A glutamate on a loop, flanked by backbone groups, lysines and hydrophobic side chains, marks this site on the target, ribosomal protein uL10 from Clostridia. The binder is a nanobody, numbered sequentially rather than by an antibody scheme. All structures and outcomes here are computed and await experimental testing.

Target sequence: MSKFQDQKKEVVAEIKNKLKDAQAFVLVDYKGISVAQDTEMRAAFRENNVEYKVYKNRLLKIALNDLGYTDFDSALVGSTAIALTKTDEINAPAKIIKEKSTAWKKLEMKCGMVEGKYFNTAECMALAAMPSRQGLITQIASLLIAPISGLARALNAVAEQKEA

Starting nanobody: QVQLQESGGGLVQAGGSLRLSCAGSGRTDIIYRMAWFRQAPGKEREFVSSIRIGSGSTVYRDSVKGRFTIARDNAANAVYLQMNSLKPEDTAVYYCAAVIFGYRGDYWGQGTQVTVSS

The predicted pose of the binder on its target:
């Protein structure tokens, strides 16, 4: 096996380990941000216990596919970075990205994962807009307490009740 | 992709202890969280406890906190529920469940009966 293939396997393993431990992550398009903007964004991520990293799309795809995700495949094109958290502040990656995107008219949220579940762009934007971490954590925990066979229905029902 | 087998149920006196086991097979590397649920006759299935496989973080139903402990054994691909200070209201069929990354299916064991006599 070539030295390059060994190095790629190590990066894929690194990504898988981070994904397995993550409570939430967001994939973002960082095309067009300046060096100063990148520095400011990375400082905001560090202050909020969010890890931000750029990986080759193919390696990120391999890691996600191995965990059983196929929903991310179409997002893994162009300038893609991952922002992830291991903490209970599961909306922190999406919130920071939305704030910087609003300020800079750059930095596009693609999709993400919360508590093991794929979140599309709209769901990530909703997550970023939620006003209460405790209300969000309670909503997610309530869905994991419900019978696993009805999880998708439980997610929708709780969201509708919260909006009412 | 994932198969679950419960064991360890039985008849026990109030105040006693039981340890339930849930052995996983198949693609156990994609399991995100494992959980225990229980269902008494004529009642809805209810959550008991869960454990995040990666981090080891645990969640308990309030009525079992301090009495039940969920633990994982990554080497055996198994999860255990240690049930202490058992009460007659703990009588139920106990089900092991697994949630995989992506939530693309539900995986349940067959259940194991726990009966607590007064």
């Amino acid at each position: 096996m070539s030295k390059f293939q060994d190095q790629k396997k190590e990066v894929v393993a690194e990504i898988k380990n981070k994904l397995k431990d993550a409570q939430a992550f967001v994939l973002v398009d960082y095309k067009g941000i300046s060096v100063a903007q990148d520095t400011e964004m990375r400082a905001a991520f560090r202050e909020n216990n969010v890890e931000y990293k750029v990986y080759k799309n193919r390696l990120l795809k391999i890691a996600l596919n191995d965990l059983g995700y196929t929903d991310f495949d179409s997002a893994l094109v162009g300038s893609t970075a991952i922002a992830l958290t291991k903490t209970d502040e599961i909306n922190a990656p999406a919130k920071i990205i939305k704030e910087k995107s609003t300020a800079w008219k750059k930095l596009e949220m693609k999709c993400g994962m919360v508590e093991g579940k794929y979140f599309n762009t709209a769901e990530c934007m909703a997550l970023a807009a939620m006003p209460s971490r405790q209300g969000l954590i309670t909503q997610i925990a309530s869905l994991l307490i419900a019978p696993i066979s009805g999880l998708a229905r439980a997610l929708n029902a709780v969201a509708e009740q919260k909006e009412a | 992709q994932v198969q679950l087998q419960e064991s360890g149920g039985g008849l026990v006196q109030a105040g006693g202890s039981l340890r339930l086991s849930c052995a996983g097979s198949g693609r156990t590397d994609i399991i995100y969280r494992m959980a225990w649920f229980r269902q008494a006759p004529g009642k809805e299935r209810e959550f008991v406890s869960s454990i995040r496989i990666g981090s080891g973080s645990t969640v308990y139903r309030d009525s079992v906190k301090g009495r039940f402990t969920i633990a994982r054994d990554n080497a055996a691909n198994a999860v255990y529920l240690q049930m202490n200070s058992l009460k007659p209201e703990d009588t139920a069929v106990y089900y092991c469940a697994a949630v995989i990354f992506g939530y693309r299916g539900d995986y349940w064991g067959q259940g194991t009966q726990v009966t607590v006599s007064s």

At the start, the binder's CDR1 meets target Glu115 through Tyr32 and Arg33, while Arg52 in CDR2 hydrogen-bonds to the target backbone. CDR3 spans the target loops around Tyr69 and Gly116, and framework aromatics cover target Ile145 to Pro147.

## Y32R/G102A/D106V

What does Y32R/G102A/D106V do to the starting design? Predicted binding is essentially unchanged, so the mutations are not kept. In CDR1, Arg32 replaces tyrosine's hydrogen bond to target Glu115 with a salt bridge. In CDR3, Ala102 rests against target Gly68 and Tyr69 but loses glycine's backbone hydrogen bonds, which its neighbors take over as the binder shifts. Position 106 makes no lasting contact either way.

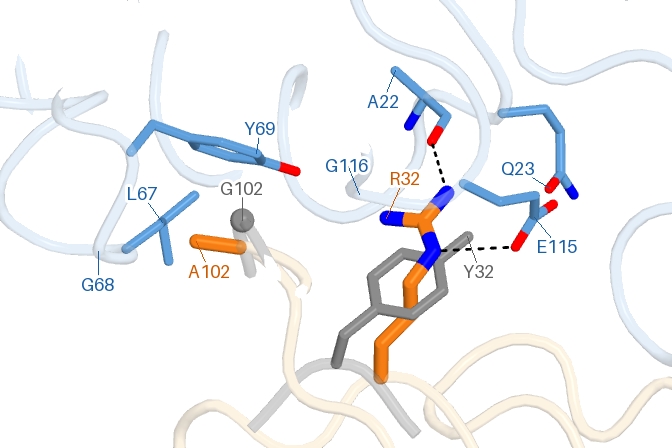
Y32R and G102A near target Glu115 and Tyr69, with old side chains gray, new ones orange and target residues blue. In every panel, a dashed line is a polar contact in that particular model; the description keeps to bonds found in a majority of the models.

## R33N

How does the starting design respond to R33N in CDR1? The mutation is predicted to destabilize the complex greatly. Arg33 had formed a salt bridge with target Glu115 and leaned on target Leu144, and the mutant cannot be placed reliably. In this design, asparagine probably leaves the glutamate without a charged partner.

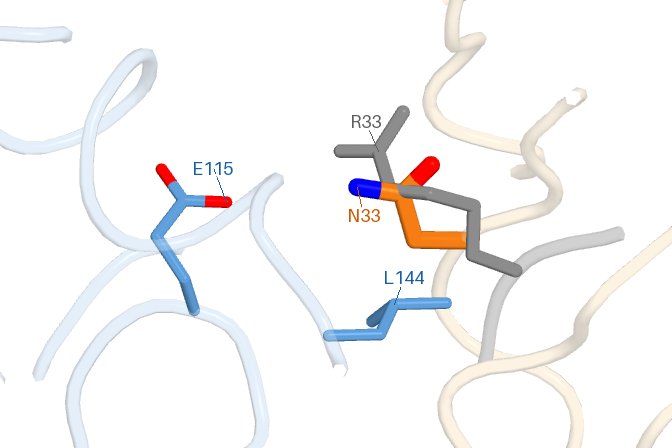
R33N beside target Glu115 and Leu144.

## F101Y/D106V

What follows from F101Y/D106V in CDR3? This mutant is a poorer predicted binder than the start. Phe101 had nestled among target Lys20, Leu67 and Tyr69, while Asp106 had no stable partner. The new binding geometry is uncertain, so the contacts do not explain the loss.

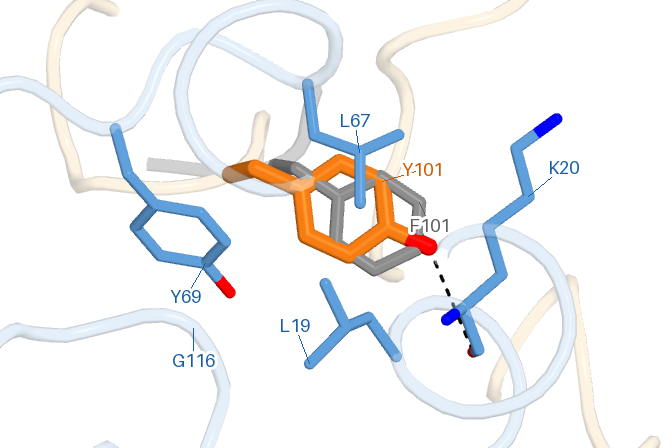
F101Y among target Lys20, Leu67 and Tyr69.

## Y32E

How does an acid fare in CDR1, with Y32E? It is expected to reduce affinity sharply. Tyr32 had hydrogen-bonded to target Glu115 and covered target Gly116, and no dependable arrangement emerges with glutamate in its place. Repulsion between the two carboxylates is a likely cause.

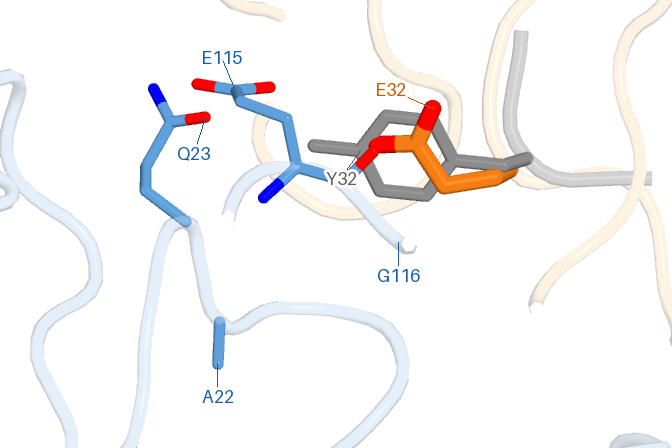
Y32E next to target Glu115 and Gly116.

## G54Y/F101Y/D106V

What happens with G54Y/F101Y/D106V? The combination is predicted to stabilize the complex and becomes the best design so far. In CDR2, Gly54 only grazed target Lys20 and Asp21, whereas Tyr54 lays a ring against both. The binder shifts, Tyr101 hydrogen-bonds to the backbone of target Lys20, Val106 brushes the target, and Gly102 loses its bond to target Tyr69. Since F101Y/D106V alone was unfavorable, G54Y makes the difference, probably by adding contact surface.

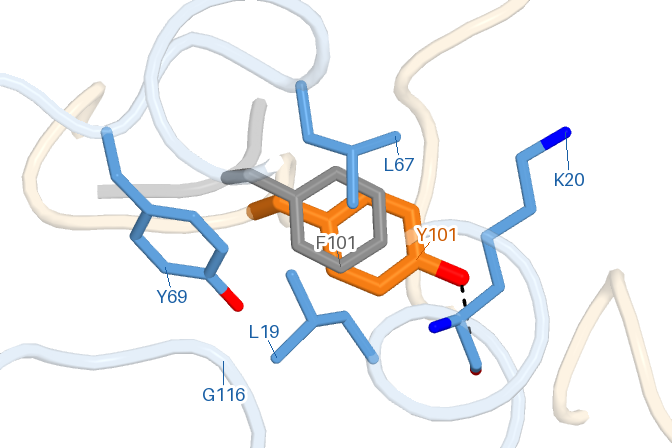
F101Y with target Lys20, Leu67 and Tyr69 around it.

## Y54L/V99I

Where does Y54L/V99I take this new design? It gives a much poorer predicted binder, with no well-defined placement. Tyr54 had covered target Lys20 and Asp21, while Val99 in CDR3 scarcely reached target Glu115. Leucine may be a poor substitute for the flat ring, or isoleucine may crowd its surroundings.

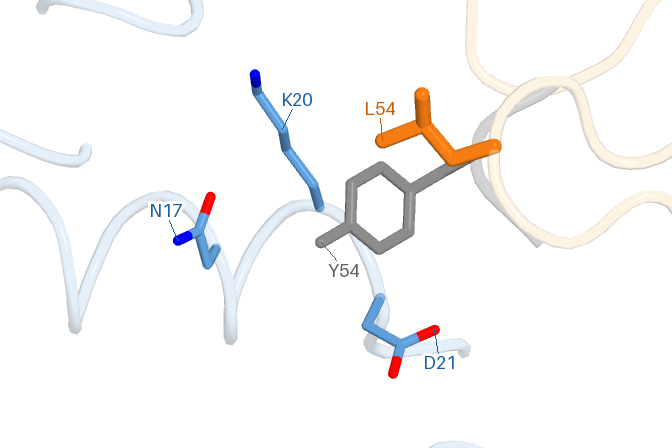
Y54L near target Asn17, Lys20 and Asp21, with the mutant laid onto the earlier design's pose.

## R33F/Y103F

What is the effect of two phenylalanines, R33F/Y103F? They are expected to reduce affinity substantially. Arg33 had supplied the salt bridge to target Glu115, and Tyr103 in CDR3 had lain against target Lys117 and Ile148. The mutant's contacts are unresolved. Losing the charge is a plausible cause, though the missing hydroxyl could also matter.

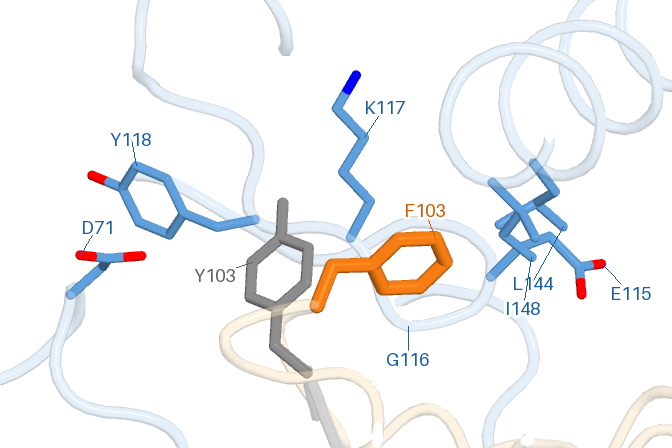
Y103F amid target Gly116, Lys117, Leu144 and Ile148.

## I30V/G102V

How does I30V/G102V compare with the best design so far? The pair is predicted to destabilize the complex severely, leaving its geometry in doubt. Ile30 in CDR1 had touched target Leu67, and Gly102 had shared a backbone hydrogen bond with target Gly116. A branched valine may not fit so close an approach, but the effect of shortening residue 30 cannot be separated out.

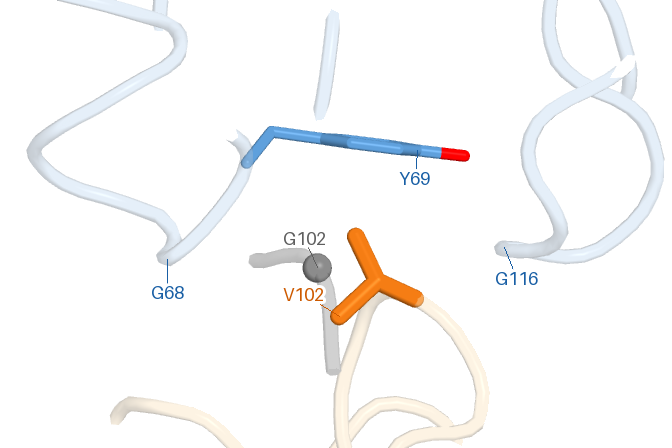
G102V close to target Gly68, Tyr69 and Gly116.

## R52N

What does R52N do in CDR2? The result is a far poorer predicted binder. Arg52 had donated hydrogen bonds to the backbone of target Lys20 and Asp21, and the mutant finds no convincing fit. Asparagine can also donate such bonds, but probably lacks the reach.

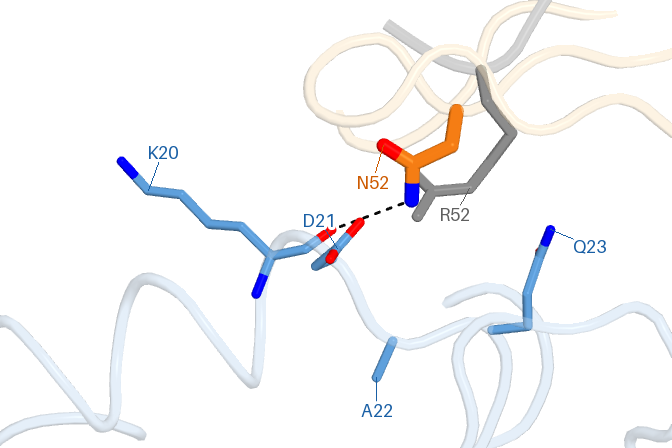
R52N facing target Lys20, Asp21, Ala22 and Gln23.

## Y32R

What about Y32R on its own? It is expected to enhance affinity and is carried forward. Where tyrosine offered a hydrogen bond, Arg32 forms a salt bridge with target Glu115 and also reaches the backbone of target Ala22. A long, positive side chain seems to suit this acidic spot. Elsewhere, Arg52 gains a hydrogen bond to target Gln23 and Tyr103 a backbone bond to target Gly116, although Tyr101 loses its bond to target Lys20.

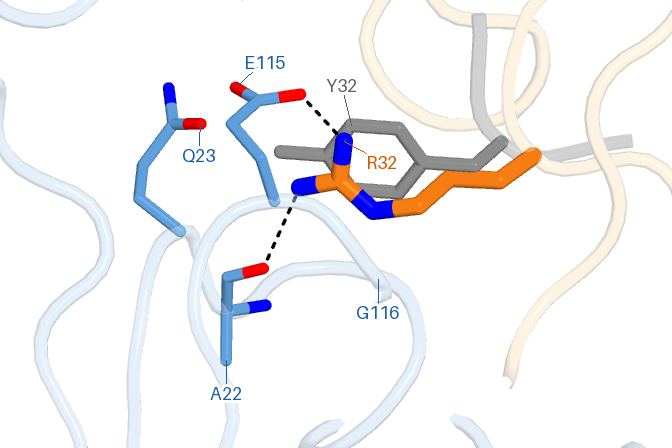
Y32R alongside target Ala22, Gln23 and Glu115.

## R52T/R104K/V106A

How does R52T/R104K/V106A turn out? It is a poorer predicted binder than the best design so far. As the binder shifts, Thr52 gives up arginine's hydrogen bonds to target Lys20 and Gln23. In CDR3, Lys104 merely skims target Asp71, where arginine had bonded to target Thr70, and Ala106 loses valine's contact with target Ile145. Any of these shorter side chains could contribute.

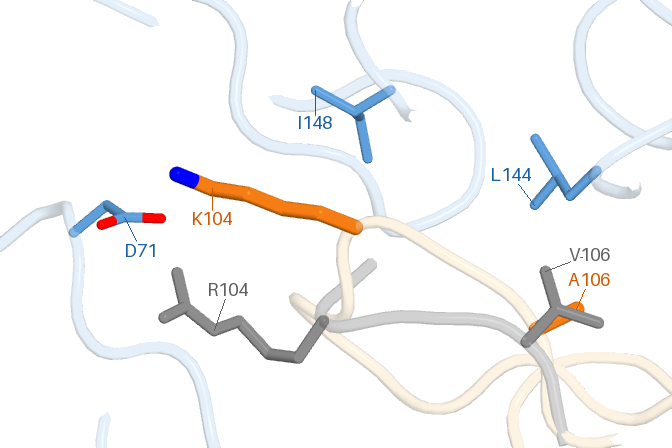
R104K and V106A near target Asp71, Leu144 and Ile148, with the old binder laid onto the new pose.

## R32N

What comes of R32N in CDR1? This mutation is predicted to destabilize the complex markedly. Asn32 hardly reaches target Glu115, and both the salt bridge and the hydrogen bond to target Ala22 disappear. Binder Arg33 and Val99 also lose touch with target Leu144. Polarity without length or positive charge appears insufficient here.

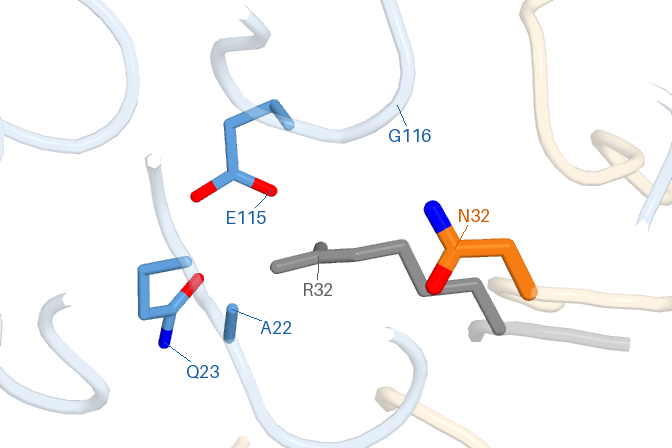
R32N opposite target Ala22, Glu115 and Gly116.

## V99T/Y101L/R104H

How does CDR3 respond to V99T/Y101L/R104H? These mutations are expected to reduce affinity greatly, and no clear binding mode remains. Val99 had contacted target Leu144, Tyr101 had sat among target Lys20, Leu67 and Tyr69, and Arg104 had bonded to target Thr70. Hydrophobic contact, aromatic shape and hydrogen bonding may all suffer, so no single mutation can be blamed.

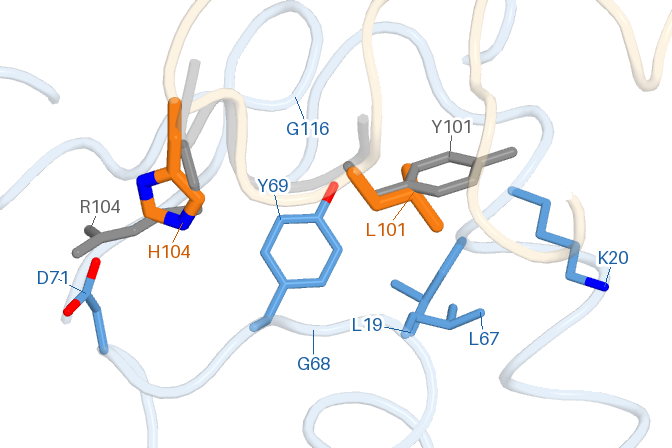
Y101L and R104H by target Lys20, Leu67, Tyr69 and Asp71.

## R32F/R33Y/G102S

What does R32F/R33Y/G102S produce? It yields a much poorer predicted binder whose position on the target is uncertain. Both CDR1 arginines had formed salt bridges with target Glu115, and Gly102 had bonded to the backbone of target Gly116. Neutral rings probably leave the acid uncompensated, though serine may add its own cost.

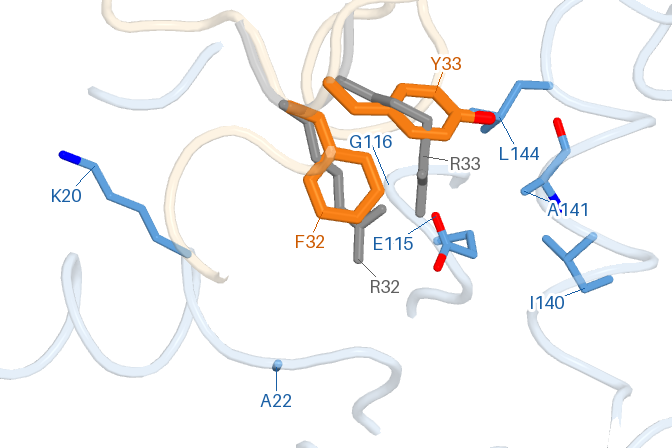
R32F and R33Y near target Glu115 and Leu144, with the mutant laid onto the earlier design's pose.

## R33N/G102A

What happens with R33N/G102A? The pair is predicted to stabilize the complex and is kept. Asn33 gives up the salt bridge and only brushes target Ile145, but the binder shifts so that Arg52 joins Arg32 at target Glu115. Ala102 trades glycine's backbone bond for packing against target Gly68 and Tyr69, and the backbone of binder Tyr101 now bonds to that tyrosine. R33N was very unfavorable in the starting design, so it may be acceptable here because other arginines serve the glutamate. Neither mutation can be credited alone.

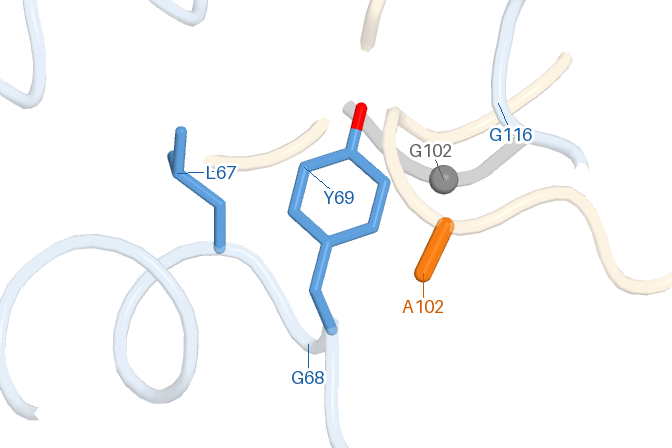
G102A beside target Leu67, Gly68, Tyr69 and Gly116.

## What the target wants

The best design overall carries Y32R/R33N/G54Y/F101Y/G102A/D106V. It is a far better predicted binder than the start, with a confidently modelled interface.

Final nanobody: QVQLQESGGGLVQAGGSLRLSCAGSGRTDIIRNMAWFRQAPGKEREFVSSIRIYSGSTVYRDSVKGRFTIARDNAANAVYLQMNSLKPEDTAVYYCAAVIYAYRGVYWGQGTQVTVSS

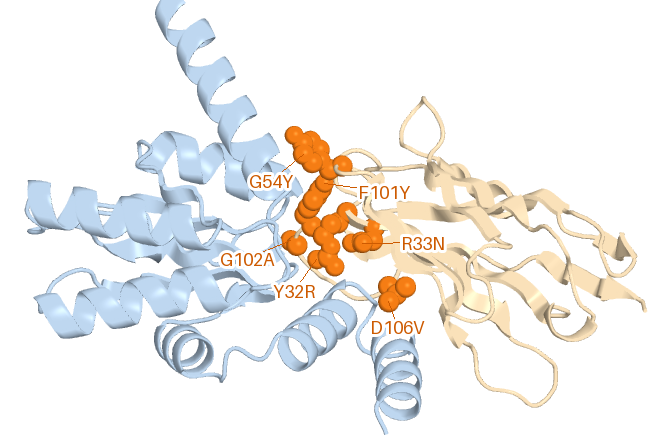
The final complex, with the target pale blue, the binder pale orange and side chains that differ from the start as orange spheres.

The predictions favor long, positive side chains around target Glu115: arginine at binder position 32, and another at 52 that also reaches the backbone of target Lys20 and Ala22. They favor tyrosine at 54 over target Asn17, Lys20 and Asp21. In CDR3, the preferred pattern is a small residue at 102 between two aromatics, with 101 against target Lys20, Leu67 and Tyr69, and 103 against target Gly116 and Lys117, although this evidence comes from combined mutations. Binder Arg27, Ile30 and Arg104 complete the interface along target Asp66 to Gly68.

The predictions argue against an acid at 32, short polar residues at 32 or 52, and removing Arg33 when no other arginine pairs with target Glu115. More tentatively, they discourage a branched residue at 102 and leucine in place of the rings at 54 and 101.